Designing a minibinder for a DUF1492 domain-containing protein

The target is a DUF1492 domain-containing protein from Negativicoccus succinicivorans.

Target sequence: MNLTAEERIKVERTRKYLGQIRGARRRVAKLEEELDKLRSGGIGGIKLDDVCVQTSGHGGLDLKVIRIMEYEEILDCEKTTILTIKNKIVREITLVYDYEQRNLLSDRYIHEKKWETIMESIHVDRSTVFRIHNRALIAFYDINQAAVEEFMTFYPCCD

Starting binder sequence: ELEELMRIYEELRERAGPDARRLLDRIRRLLYVVFYLPPSPEQREKYIRMIIRYMERVIYLIENQ

The two are predicted to dock like this:
């Protein structure tokens, strides 16, 4: 548990990078919920993040259809992106030399297993699994630094 | 081309209020995908059109705050 300042940065940035898949799944779930509400036809349920400017003489039904199509477009993009990111991260995990570290990263970030499940499967206590986790994140960073830092350009860690 | 879009995004983020946050988050994600996870040429063109459309909406929100 005595990580240097440099090691703590590697752990933090790599954890955020590997967490993209879970973040993307949460966004998809929220978008699907919003799309379901929009399709249900609630009067006045349209949100401001999509500017509601009537053009070309269209009525409220036309605006609703346009918003449904836009939500479907965004949702398709997010689902396609999840697959691309997942495949990329799976390949990057295989570059980590240590078998135990690779398996832990895959279990945690690809298969999204709970820590308790991982601990049971490899027969270790909590302090041990987190030690392996920190080592795995550092090893991942050291061999995949460019990918992690490219992501951090778009998603800086501070606050 | 993509570098210019990133500069425009950063300018819009600085000027925009909370109403544009979701649109700005979508733009940023699309820029990451297009720049670092290159899609097929067809998907790339689609994503760039989405970025531009969302930027126009952010500009509208800034001007009508």
């Amino acid at each position: 548990m005595n990580l240097t300042a440099e090691e703590r940065i590697k752990v933090e940035r790599t954890r955020k990078y590997l967490g993209q898949i879970r973040g993307a799944r949460r966004r998809v779930a929220k978008l699907e919920e919003e799309l379901d509400k929009l399709r249900s036809g609630g009067i006045g349920g349209i949100k401001l993040d999509d500017v509601c400017v009537q053009t070309s003489g269209h009525g409220g039904l036309d605006l609703k259809v346009i918003r449904i199509m836009e939500y479907e477009e965004i949702l398709d993009c997010e689902k396609t992106t999840i697959l691309t990111i997942k495949n990329k991260i799976v390949r990057e995990i295989t570059l980590v030399y240590d078998y135990e570290q690779r398996n832990l990263l895959s279990d945690r970030y690809i298969h999204e297993k709970k820590w308790e499940t991982i601990m049971e499967s490899i027969h270790v206590d909590r302090s041990t699994v987190f030690r392996i986790h920190n080592r795995a994140l550092i090893a991942f960073y050291d061999i995949n630094q460019a990918a992690v830092e490219e992501f951090m350009t778009f998603y800086p860690c501070c606050d | 081309e993509l570098e210019e879009l990133m500069r425009i995004y950063e300018e819009l983020r600085e000027r925009a209020g909370p109403d544009a946050r979701r649109l700005l988050d979508r733009i940023r994600r699309l820029l990451y995908v297009v720049f670092y996870l290159p899609p097929s040429p067809e998907q790339r063109e689609k994503y760039i059109r989405m970025i531009i459309r969302y930027m126009e909406r952010v500009i509208y929100l800034i001007e009508n705050q």

All structures and outcomes here are computed predictions rather than measurements, and real binding may differ.

Problem: If the starting binder receives Y32I and Y47F, does predicted binding suffer?

Solution: Yes, severely. Originally, Y32 in binder helix 2 rests against target F151 and F154, and Y47 in helix 3 meets target C77. The variant cannot be placed reliably, so its contacts are unknown. The starting binder remains the incumbent, the best design so far.

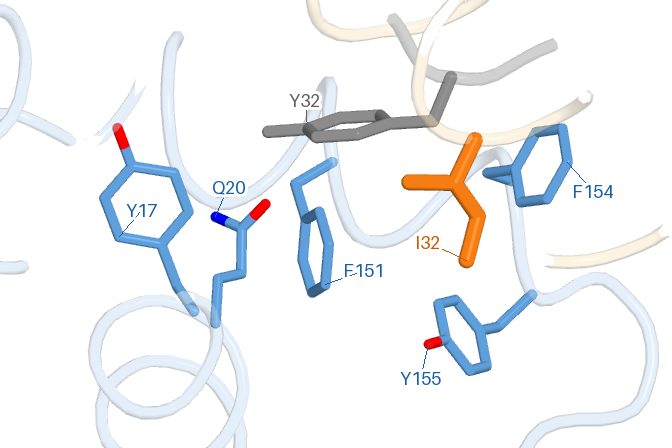
Y32I near target F151 and F154, with the old side chain gray, the new one orange and target residues blue. The close-ups each come from a single predicted structure, whose polar contacts are dashed; the discussion ignores those that don't recur across predictions.

Problem: After Y36S and R57K, is the binder expected to attach better?

Solution: Yes, it is predicted to attach better. In helix 2, Y36 lies against target E150 and F154, whereas the small S36 hydrogen-bonds to E150. In helix 3, K57 keeps the salt bridge to target E70 without arginine's closeness to the positive target R67. Binder Y32 also gains a hydrogen bond to target Q20. Either replacement could be responsible, and both enter the incumbent.

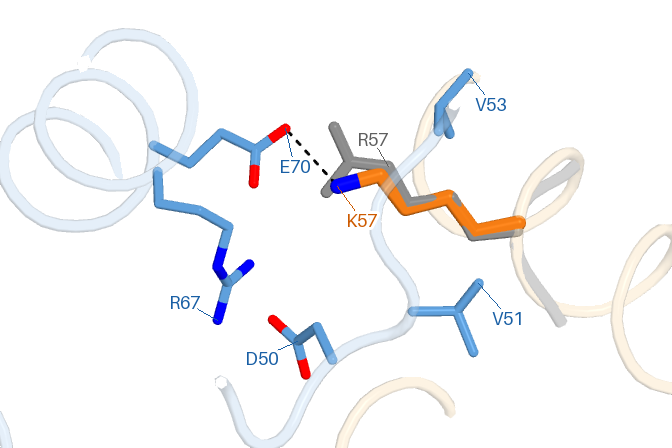
R57K near target R67 and E70.

Problem: Do R29M and Y47K reduce predicted affinity?

Solution: Yes, it seems to decrease. In helix 2, R29 forms a salt bridge with target E78 but lies near the like-charged target R27. M29 instead touches target A24, T81 and I85. K47 exchanges tyrosine's contact with target C77 for a hydrogen bond to target T80. Binder R22 loses its salt bridge to target E34, which may contribute. The incumbent stays.

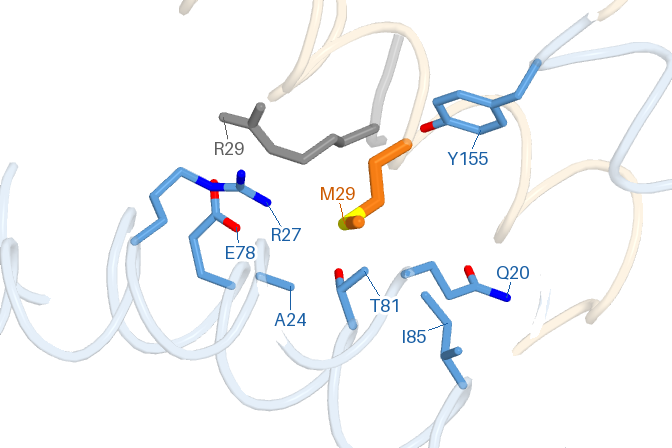
R29M among target A24, R27, E78, T81 and I85.

Problem: How would R29E and F35L change the modelled interaction?

Solution: They would weaken it greatly. E29 pairs with target R27 but sits near the negative target E78, apparently swapping one repulsion for another. In helix 2, L35 keeps phenylalanine's contact with target F154 but not with target E150. The binder's R22 salt bridge to target E34 disappears here too. Neither replacement is kept.

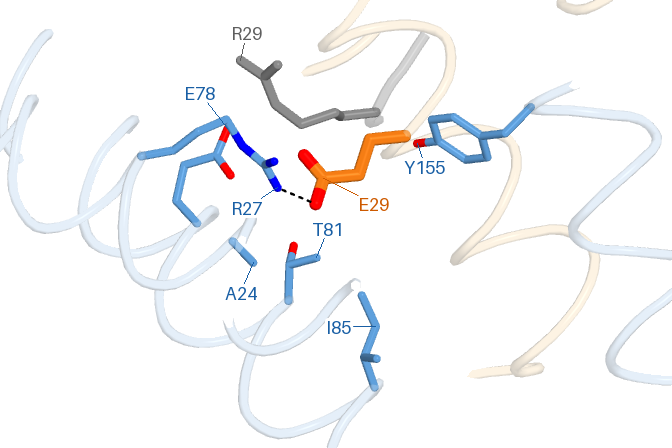
R29E near target R27 and E78.

Problem: If M6E and L31F are made, does predicted binding suffer?

Solution: Yes, heavily. M6 in helix 1 and L31 in helix 2 both lean on target F154. E6 makes no lasting contact, and F31 only grazes that ring. A charged glutamate is a poor partner for an aromatic surface, and the bulkier phenylalanine may fit badly. The incumbent stands.

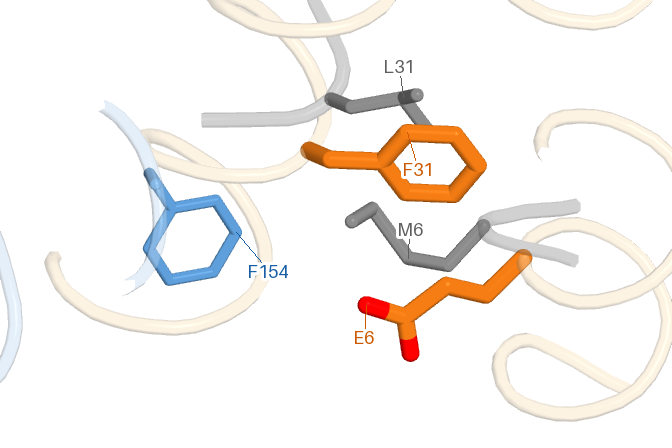
L31F and M6E with target F154.

Problem: With R22K and R53F, should the binder attach better?

Solution: No, it is predicted to attach far less well. R22 in helix 2 forms a salt bridge with target E34 and touches target D49, while K22, though still positive, holds neither. In helix 3, F53 gives up a salt bridge to target E73 and lies against target E70. Losing both charge pairs probably outweighs a new one between binder K46 and target E73. The variant is dropped.

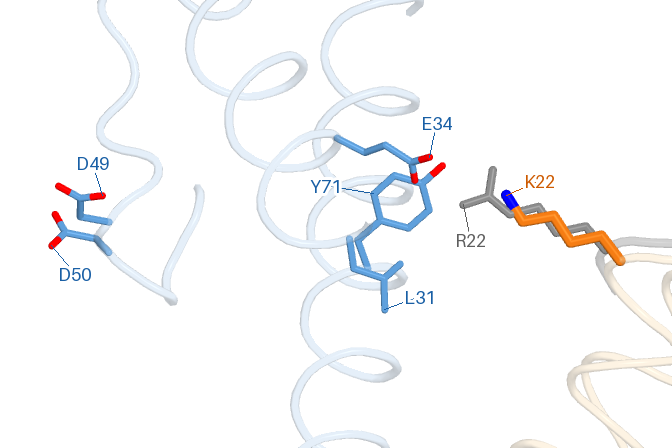
R22K near target E34, D49 and D50.

Problem: Do R29Q and R53D lower the computed affinity?

Solution: Yes, it appears to fall. Neutral Q29 leaves the charged target residues R27 and E78 and hydrogen-bonds to target Y155. D53 loses the salt bridge to target E73, as expected of an acid facing an acid, and the binder shifts position. This loss could mask any benefit from Q29. The incumbent holds.

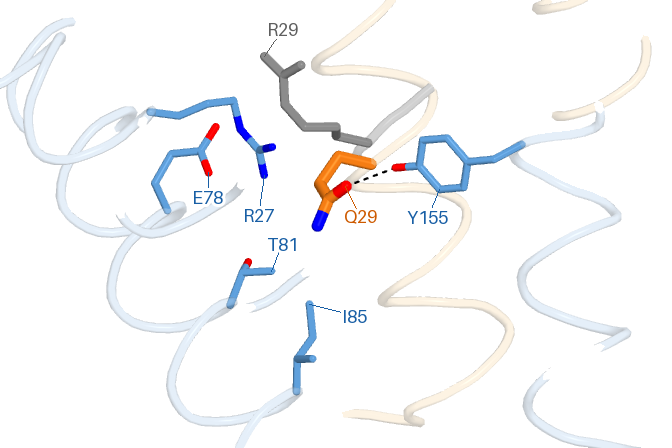
R29Q near target R27, E78 and Y155.

Problem: How would L30F change the predicted interaction?

Solution: It would weaken it. L30 in helix 2 only brushes target C77, whereas the larger F30 sits against it. Binder Y47 also gains hydrogen bonds to target T81 and the backbone of target C77. These added contacts do not explain the decline, and leucine stays.

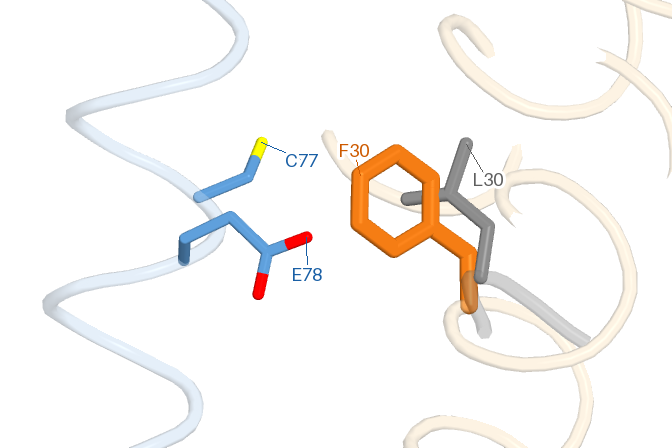
L30F beside target C77 and E78.

Problem: If K46F and Y54F are made in helix 3, is binding expected to suffer?

Solution: Yes, predicted binding suffers. K46 touches target E73 and forms a salt bridge with target D76, while F46 contacts target C77 instead. F54 settles against target I74, which tyrosine only skims. The added nonpolar contact may not repay the lost charge pair, and binder V33 also leaves target T81. Both replacements are discarded.

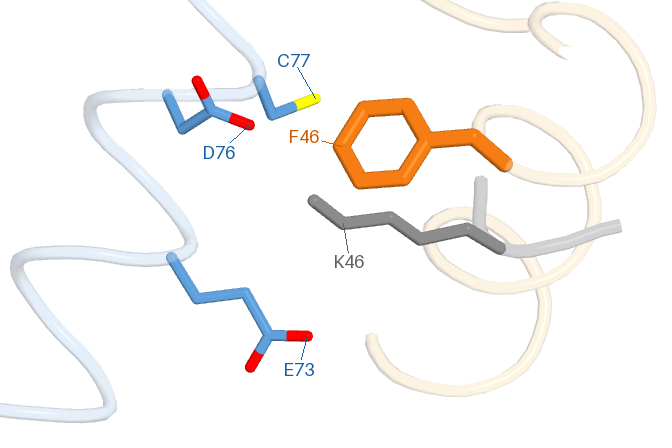
K46F near target E73, D76 and C77.

Problem: Does the binder attach better in the model after M50H and R53K?

Solution: No, it is predicted to attach less well. M50 in helix 3 lies across target E73 and I74, while the more polar H50 touches E73 and C77. K53 preserves the salt bridge to target E73. Uncovering the hydrophobic I74 is a plausible cost, though the lysine could matter too. The incumbent is unchanged.

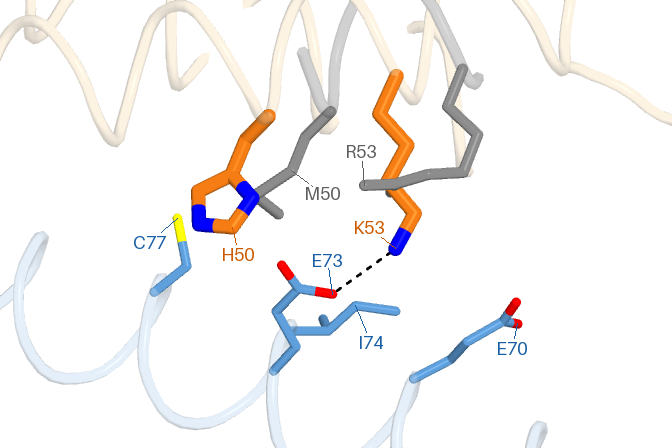
M50H and R53K near target E73, I74 and C77.

Problem: Does R29N reduce predicted affinity?

Solution: No, it seems to increase. N29 gives up the salt bridge to target E78, escapes target R27 and hydrogen-bonds to target Y155. The gain comes despite binder Y32 losing contact with target Q20. A short, neutral, polar side chain may suit this spot between opposite charges. Q29 makes the same hydrogen bond, but its pairing with R53D prevents a fair comparison. R29N joins the incumbent.

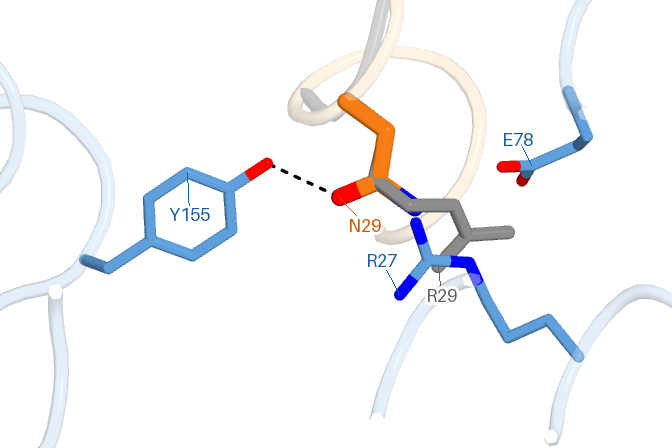
R29N near target R27, E78 and Y155.

Problem: How would L31V and Y32I change the computed interaction?

Solution: They would weaken it drastically. In the incumbent, L31 touches target F154, and Y32 nestles among target F151, F154 and Y155. No trustworthy binding arrangement emerges for the variant, which is set aside. Both variants containing Y32I behave this way, suggesting that the aromatic ring matters, although neither isolates it.

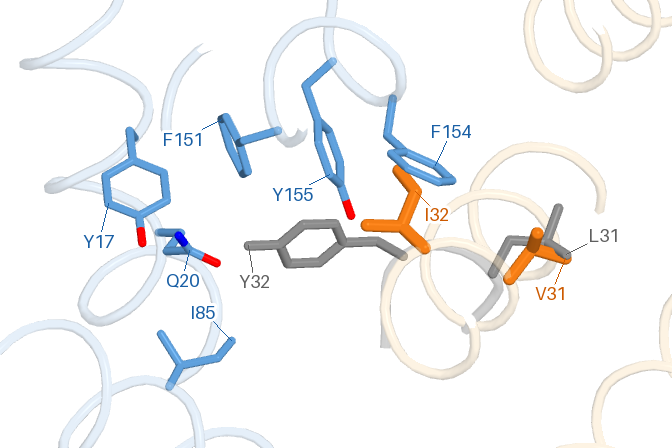
Y32I and L31V laid onto the earlier design's pose, near target F151, F154 and Y155.

Problem: If R21Q is made, does predicted binding suffer?

Solution: No, it holds about steady. Neither arginine nor glutamine at this helix 2 position makes a persistent contact with the target, which likely explains the indifference. The incumbent keeps R21.

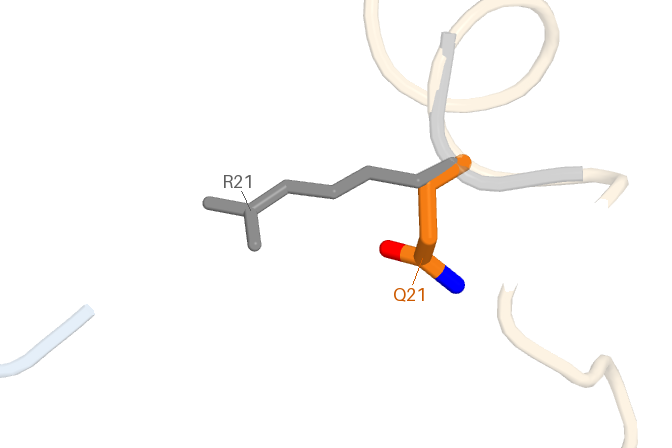
R21Q, with no target residue close enough to be drawn.

Problem: After F35M and P39L, is the binder expected to attach better?

Solution: Yes, it is predicted to attach better. Flexible M35 keeps contact with target F154 and lets go of target E150. In the loop after helix 2, L39 grazes target T80 and T84, where proline has no stable contact. Binder L30 now reaches target I74 and binder P38 meets target T84, while binder L31 leaves F154. A subtle reseating may explain the gain, but neither replacement can be credited alone. Both are carried forward.

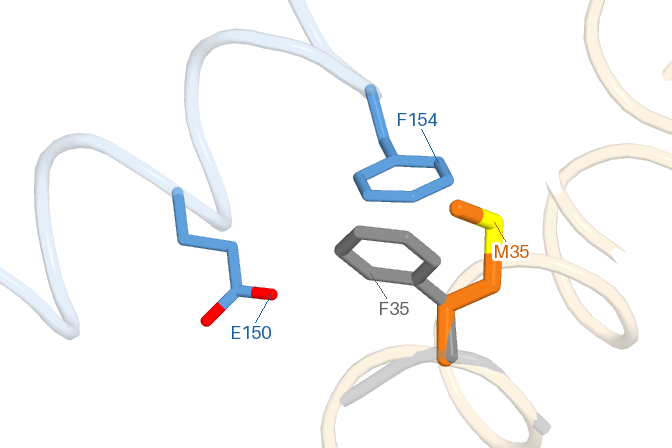
F35M beside target E150 and F154.

Problem: Does R28N reduce the modelled affinity?

Solution: No, it seems roughly steady. R28 in helix 2 lies along target F154 and Y155. N28 loses Y155 but still touches F154 and hydrogen-bonds to its backbone, perhaps an even trade. The incumbent retains R28.

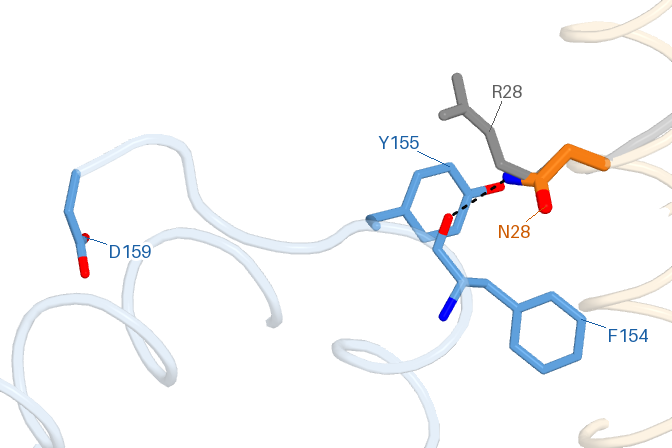
R28N near target F154, Y155 and D159.

Problem: How would R28A and Y54E change the predicted interaction?

Solution: They would weaken it sharply. A28 scarcely reaches target F154 and Y155, both of which arginine covers. E54, like tyrosine, only skims target I74, but it brings negative charge toward an acidic stretch of the target. Binder R26 also loses its salt bridge to target D50. Any of these could contribute, and the incumbent stays.

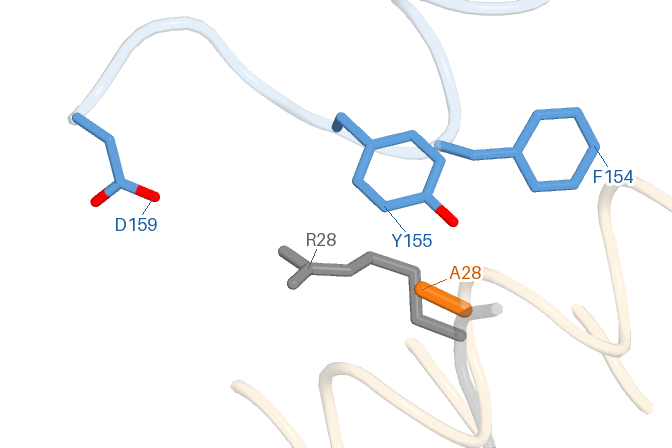
R28A near target F154 and Y155.

The best design overall carries R29N, F35M, Y36S, P39L and R57K. It is predicted to bind far better than the start, with a confidently modelled interface.

Final binder sequence: ELEELMRIYEELRERAGPDARRLLDRIRNLLYVVMSLPLSPEQREKYIRMIIRYMEKVIYLIENQ

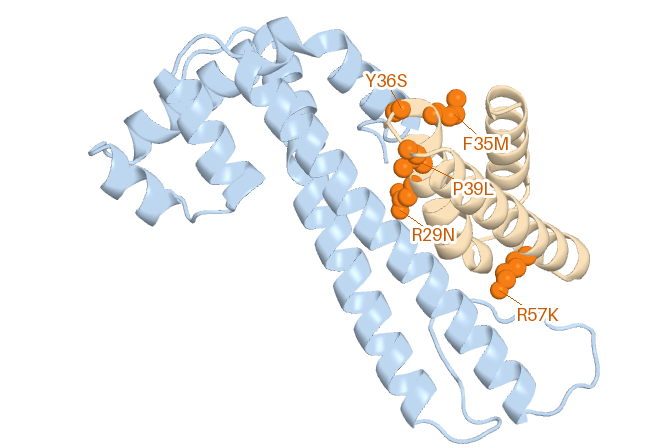
The final complex, with the target pale blue, the binder pale orange and side chains that differ from the start as orange spheres.

The predictions favor covering the target's aromatic patch of F151, F154 and Y155 with a tyrosine at binder position 32, methionines at 6 and 35, and a side chain larger than alanine at 28. Nearby, they favor small polar residues, with binder N29 hydrogen-bonding to target Y155 and binder S36 to target E150.

Along the target helix running from E70 to K88, the preferred design places nonpolar L30 and M50 against target I74, Y47 against target C77 and T81, and L37 against target T84 and I85. Positive side chains meet the target's acids: binder R22 pairs with E34, R26 with D50, K46 with D76, R53 with E73 and K57 with E70.

The predictions disfavor phenylalanine at binder position 30. Judging from paired replacements, they also argue against acids at 6, 29, 53 or 54, giving up the ring at 32, and losing the salt bridges at 22, 46 or 53.